User: What is the target, and where is the site?

Reply: It is CGI121, a subunit of the EKC/KEOPS complex, from Sordariales fungi. The site spans helices and loops, largely near the end of the chain shown. Every structure and binding verdict here comes from computation, with no experiment behind it.

User: The target sequence is MELERLLFEQLHIDNVPPTYHVHAALFRDVTNAKFLHEQLLARNSGFEYAFVDATAIFSRTQLLSAIFRALTGLINGRLATPNVHSEIVLSLSPNNNIADAYRRFGITPGLTQDIIVVKTWGHLSENVAGKPVRLTDDEISKTTDWTKVCKYYKLNDLPVVDAEKDPVARRVMLERLAIMSMALRGV

The starting minibinder, of 69 residues, is DDFFVFFLALLSMVLRDPSDKDKEAIKELLSRRLARNPDNPNIRRLYDAFERFLSGGADDFDDFLRFFR

Co-folded model of the target and the binder:
């Protein structure tokens, strides 16, 4: 599927090998999220993917930042979680609580309906029962829950943000602050 | 230090063309982290580097990296 294709070809950082190979896709109206979650709990080797709650994602840059951190951890032998895919989910979080990261950014059985699936060093599975769409900022933003995002990244009640009345400029500001909060994890 | 390399890499993605308001918002975030952990050398180093970036009139990420290093 064309929408499974790698989104990281444009991410270039001088200190990181340029050969990152990552596939990701956005699925809407997923009907088998409980099944997917059960496969992760069972540690089924055929289901080594990052399954990300799409409502907590506001941009490609946010997602790519978490993937980059997880890959860097893998390359340097410093994973805090069992594998690079679980590390992607942790890396979306602004704190080191692994259970909170899974609860906030992973699948919640019975509730999660929109999922971003990420696979490093391989191909996406056809086992996701949902409607694939392009993983673009426009499509991502259609389901972003900004109340959730601001809560998770602690972006409420910031005077500089509250003073910015242009909704476009405020959105850019919030997005940058959220990514900074992810980067500061463990600090 | 792998944390600082990763953090600098993410800053290049986020700070590539920040407005003056974006810079102030980032300063506020760092100030809150510093106030919570005033003796944390990582937060202090990041705050000081960012302050030099703002006061030195640096216009791009490469200039910021020189202040940080």
């Amino acid at each position: 599927m064309e929408l499974e294709r790698l989104l990281f070809e444009q991410l270039h950082i001088d200190n990181v090998p340029p050969t990152y190979h990552v596939h990701a896709a956005l699925f809407r109206d997923v009907t088998n999220a409980k099944f997917l979650h059960e496969q992760l709990l069972a540690r089924n080797s055929g289901f080594e993917y990052a399954f990300v709650d799409a409502t907590a994602i506001f941009s490609r840059t946010q997602l790519l930042s978490a993937i980059f951190r997880a890959l860097t951890g893998l390359i340097n032998g410093r994973l805090a979680t069992p594998n690079v895919h679980s590390e992607i989910v942790l890396s979306l979080s602004p704190n080191n609580n692994i259970a909170d990261a899974y609860r906030r950014f992973g699948i919640t059985p019975g509730l999660t309906q929109d999922i971003i699936v990420v696979k490093t060093w391989g191909h996406l599975s056809e086992n996701v029962a949902g409607k694939p769409v392009r993983l673009t900022d426009d499509e991502i933003s259609k389901t972003t829950d900004w109340t959730k995002v601001c809560k998770y990244y602690k972006l409420n009640d910031l005077p500089v943000v509250d003073a910015e009345k242009d909704p476009v400029a405020r959105r850019v500001m919030l997005e940058r602050l959220a990514i900074m909060s992810m980067a500061l994890r463990g600090v | 230090d792998d944390f600082f390399v990763f953090f600098l890499a993410l800053l290049s993605m986020v700070l590539r063309d920040p407005s003056d308001k974006d810079k102030e918002a980032i300063k506020e975030l760092l100030s809150r982290r510093l106030a919570r952990n005033p003796d944390n050398p990582n937060i202090r180093r990041l705050y000081d580097a960012f302050e030099r970036f703002l006061s030195g009139g640096a216009d791009d990420f490469d200039d910021f990296l020189r202040f940080f290093r």

What does the binder mutation R33M do?

Reply: It ranks lower than the start, which remains the template, meaning the best design so far. Methionine removes a positive charge from the binder's second helix, but neither version has a reliable pose, so contacts cannot explain the drop.

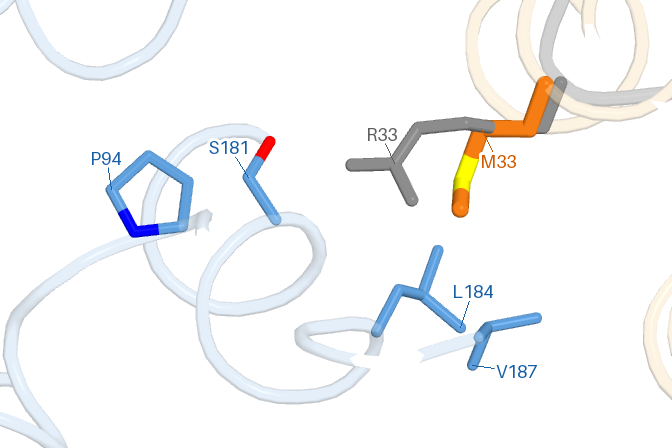
R33M beside target Pro94, Ser181, Leu184 and Val187, with the old side chain gray, the new one orange and target residues blue. In every panel, a dashed line is a polar contact in that particular model; only those that persist from model to model count as bonds in the text.

User: How about S19A+I26P?

Reply: The pair is predicted to be harmful and is dropped. The binder's placement stays uncertain. Proline could disrupt the second helix, but its effect cannot be separated from that of the loop mutation at 19.

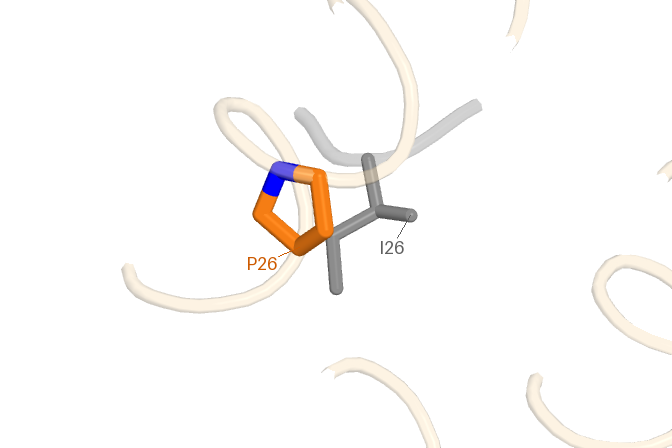
I26P, with the old binder laid onto the new pose and no target residue near enough to draw.

User: And E28Q?

Reply: Predicted affinity increases, and this becomes the template. A credible pose appears, with binder Gln28, on the second helix, resting against target Pro159 and Val160 and hydrogen bonding to the Val160 backbone. A neutral amide probably suits this nonpolar patch better than a carboxylate, and it can donate a hydrogen bond.

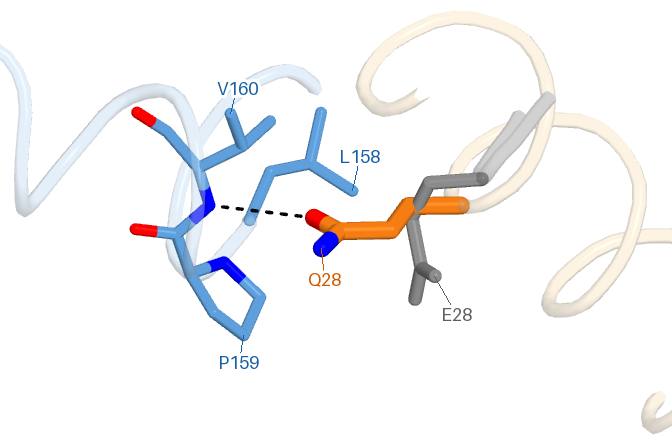
E28Q with target Leu158, Pro159 and Val160.

User: What happens with L46K?

Reply: The design ranks lower, so leucine stays. In the binder's third helix, Leu46 only grazes target Leu184, whereas lysine lies against Val187. Binder Phe6 and Leu30 also gain contacts with target Arg69 and Leu184, respectively. These gains don't explain the decline, though a charge may be unwelcome among nonpolar neighbors.

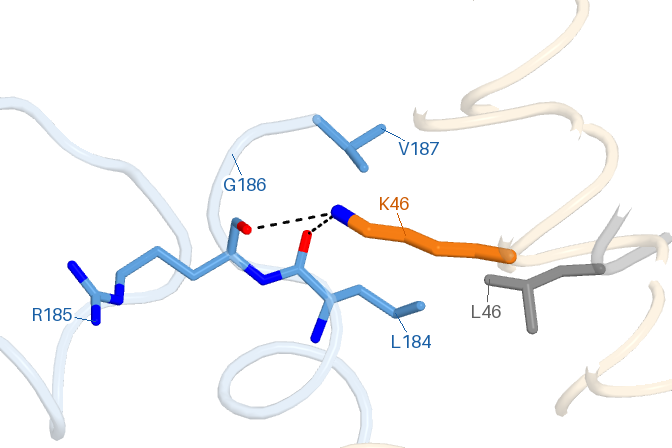
L46K with target Leu184, Arg185, Gly186 and Val187.

User: What about P18A?

Reply: It ranks far higher and takes over as the template. In the loop between the binder's first two helices, Pro18 hardly reaches target Arg176, while alanine sits against it. Binder Leu15 loses its packing there, but the Val14 backbone gains a hydrogen bond to that arginine, and binder Leu30 meets target Leu184. Removing proline's rigid ring may let the loop settle around Arg176.

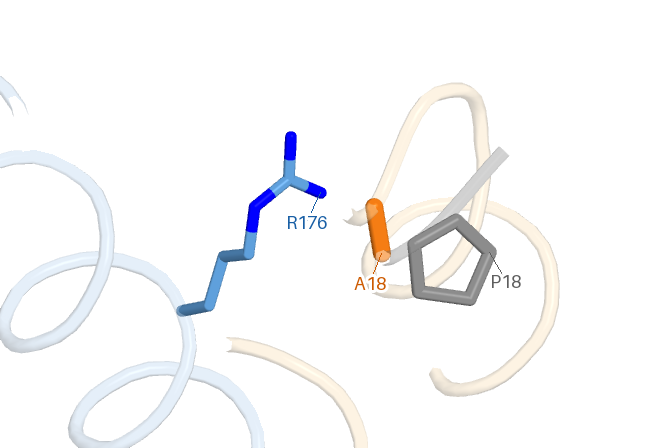
P18A with target Arg176.

User: How does L10A+A25K fare?

Reply: Predicted affinity decreases sharply, and the template is unchanged. Binder Leu10, on the first helix, contacts target Ser65, Ile179 and Ala183, while binder Ala25, on the second, nestles against target Met173 and Leu177. With both mutations, no dependable pose remains. Lysine may be too long for the space at 25, but this design cannot assign blame.

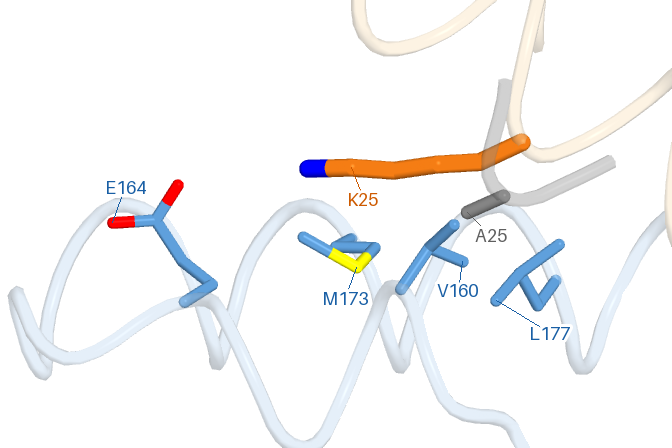
A25K with target Val160, Glu164, Met173 and Leu177.

User: And R32A?

Reply: This one is predicted to be harmful, so arginine is kept. From the binder's second helix, Arg32 hydrogen bonds to the backbone of target Lys154 and Asn156. Alanine makes no consistent contact, presumably lacking both the reach and the donor groups for that loop.

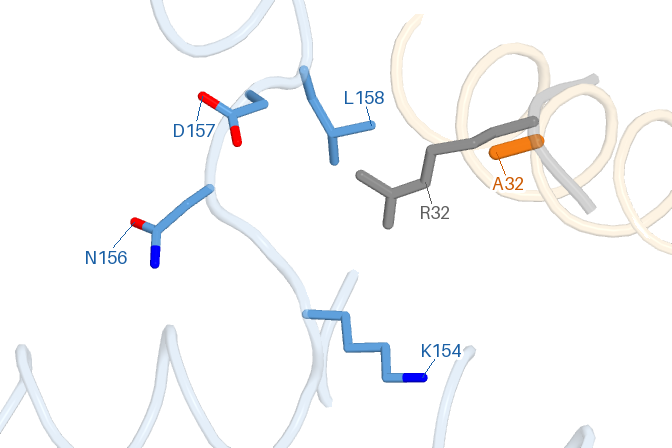
R32A with target Lys154, Asn156, Asp157 and Leu158.

User: What does D22P do?

Reply: It ranks much lower and is discarded. Binder Asp22, early in the second helix, lies against target Arg176 and forms a salt bridge with it. Proline merely brushes target Val172, Met173 and Arg176. Binder Lys21 picks up target Met173, but binder Gln28 slips off target Pro159. Losing the charge pair is a likely cause, perhaps along with a disturbed helix.

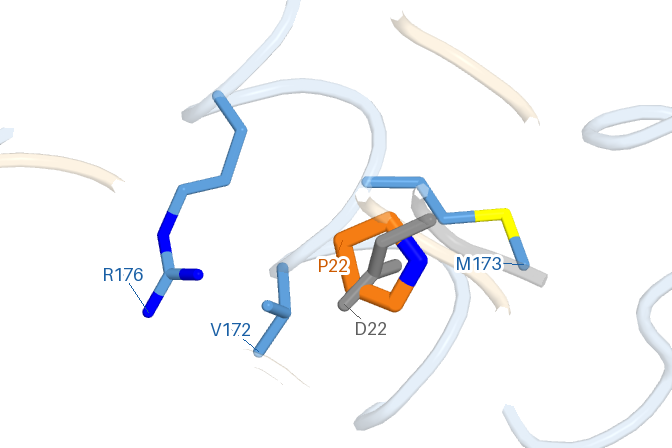
D22P with target Val172, Met173 and Arg176.

User: How about F7L?

Reply: The mutation is predicted to be harmless, but brings no gain, so the template keeps phenylalanine. On the binder's first helix, Phe7 covers target Met180, Ala183 and Leu184, while leucine retains only Ala183. The ring's extra coverage appears dispensable here.

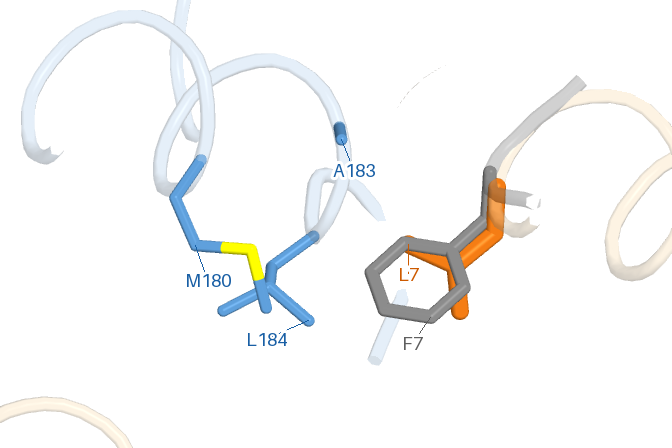
F7L with target Met180, Ala183 and Leu184.

User: And A25I?

Reply: Predicted affinity decreases steeply, and alanine stays. Binder Ala25 fits against target Met173 and Leu177, but with isoleucine the model no longer places the binder reliably. Since isoleucine is nonpolar too, size is the likely problem, which would also fit the earlier design containing Lys25.

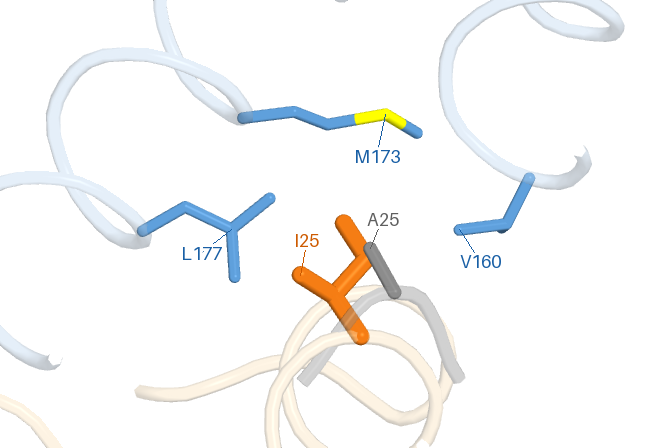
A25I with target Val160, Met173 and Leu177.

User: What comes of M13I+L46I?

Reply: Together they rank higher, and both enter the template. On the binder's first helix, Met13 skims target Thr61 and Ser65, while isoleucine skims Thr61 and Arg176. At binder position 46, leucine by now rests on target Val187, and so does isoleucine. Binder Ala18 loses its packing against target Arg176. These shifts don't account for the gain, and neither mutation can be credited alone.

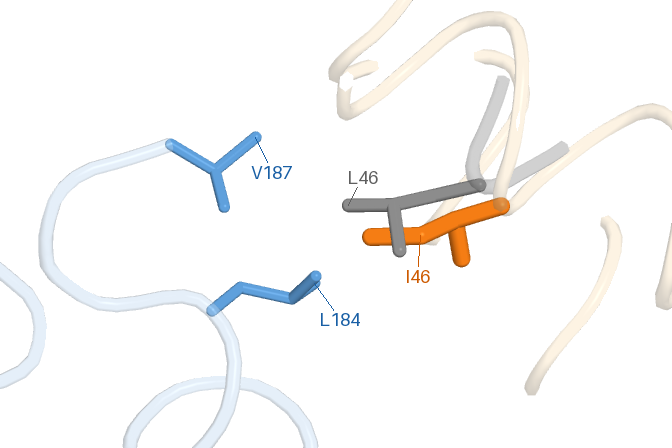
L46I with target Leu184 and Val187.

User: What about L15H?

Reply: It ranks lower and is not carried forward. At the end of the binder's first helix, both residues make only glancing contact with target Arg176. Farther away, binder Phe7 loses target Ala183. Histidine might shift the helix, but the local contacts offer no explanation.

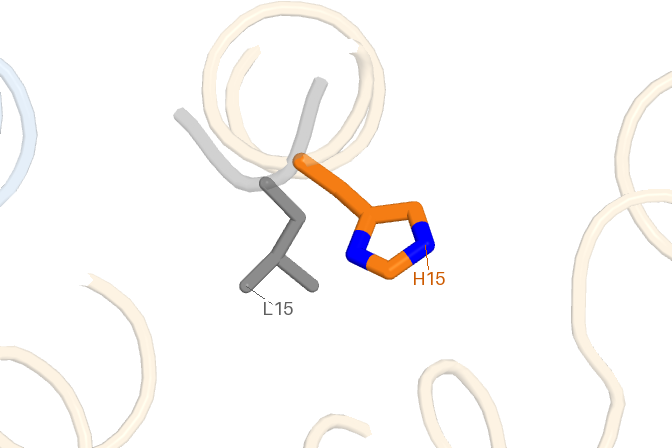
L15H, with no target residue near enough to draw.

User: And Q28K?

Reply: Lysine is predicted to be harmful, so Gln28 remains. The binder gives up glutamine's packing against target Pro159 and Val160 and its backbone hydrogen bond, leaving a faint touch on Val160. Binder Glu24 also loses target Val160, and binder Arg32 loses its bond to target Asn156. With glutamate and lysine both behind glutamine, this position seems to prefer a neutral amide.

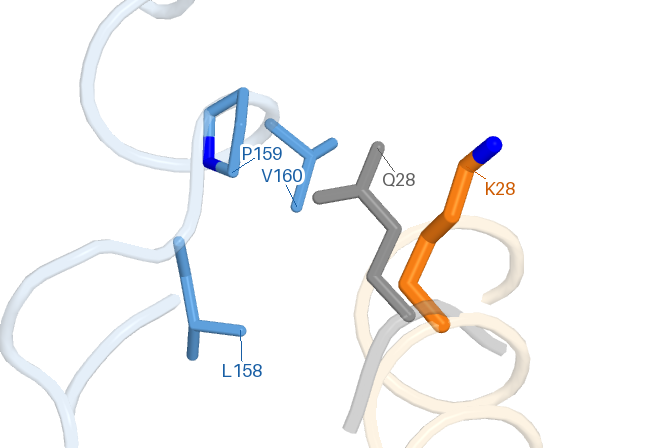
Q28K with target Leu158, Pro159 and Val160.

User: How does A18W do?

Reply: The design ranks far lower, and the template keeps Ala18. Alanine at this point only grazes target Arg176, and tryptophan adds just a light touch on Met180. Three hydrogen bonds disappear: binder Asp2 to target Asn76, the binder Val14 backbone to target Arg176, and binder Arg32 to target Asn156. The bulky ring may displace the loop and tilt the binder.

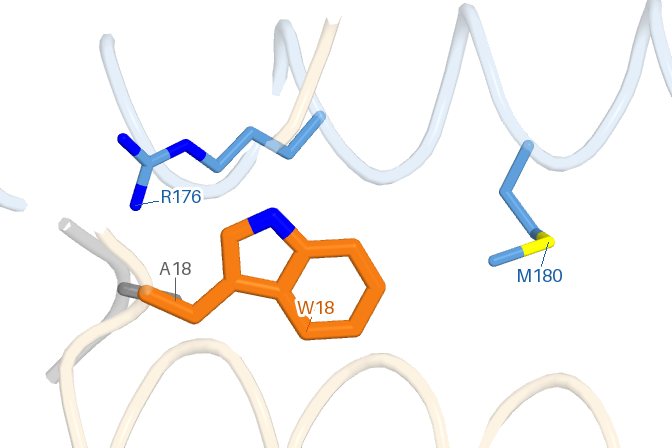
A18W with target Arg176 and Met180.

User: What about A9H+L10G+R36E?

Reply: Predicted affinity increases, and all three join the template. On the binder's first helix, His9 lies against target Phe68, which alanine scarcely reached. Gly10 trades leucine's packing for light contact with target Ile179, Met180 and Ala183. On the second helix, Glu36 has no lasting contact, but it removes an arginine that sat near the similarly charged target Lys154.

Elsewhere, binder Phe6 gains target Thr72 and binder Ile13 gains target Ile179, while binder Asp2 loses target Asn76 and binder Phe7 loses target Ala183. Reduced repulsion or a reseated helix could help, but no single mutation is isolated. Tolerance of glycine here does suggest that Lys25 was the main trouble in L10A+A25K.

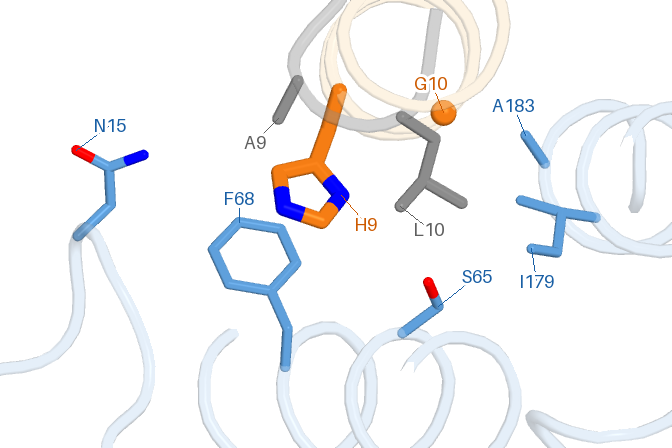
L10G and A9H with target Asn15, Ser65, Phe68, Ile179 and Ala183.

User: Which design is best overall?

Reply: That last one, which carries A9H+L10G+M13I+P18A+E28Q+R36E+L46I. It ranks far higher than the start, and its predicted interface is confident.

Its sequence is DDFFVFFLHGLSIVLRDASDKDKEAIKQLLSRRLAENPDNPNIRRIYDAFERFLSGGADDFDDFLRFFR

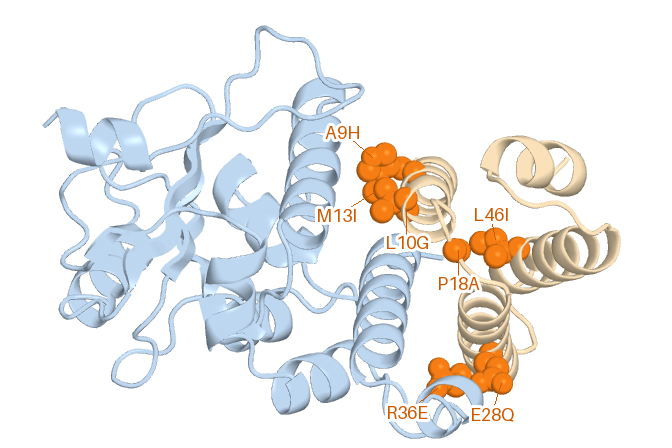
The whole final complex, with the target pale blue, the binder pale orange and side chains that differ from the start as orange spheres.

User: So what does this target want from a binder?

Reply: The predictions favor nonpolar coverage of the target helix running from Met173 to Leu184, supplied by binder Phe7, Leu11, Ile13, Val14, Ile26, Leu29 and Leu30, with leucine also tolerated at 7. On the flanks, binder Phe6 and His9 meet target Phe68, and binder Ile43 and Ile46 meet target Val187. Most of these roles rest on modelled contacts rather than individual mutations.

Target Arg176 is the polar hub, favoring aspartate at binder position 22 and hydrogen bonds from the binder backbone at 14, 16 and 17. The target stretch from Lys154 to Val160 favors glutamine at binder position 28 and arginine at 32, both bonding to its backbone. Alanine is the preferred residue tried at binder positions 18 and 25.

The predictions argue against bulk at 18 or 25, proline at 18 or 22, either charge at 28, shortening Arg32, histidine at 15 and lysine at 46.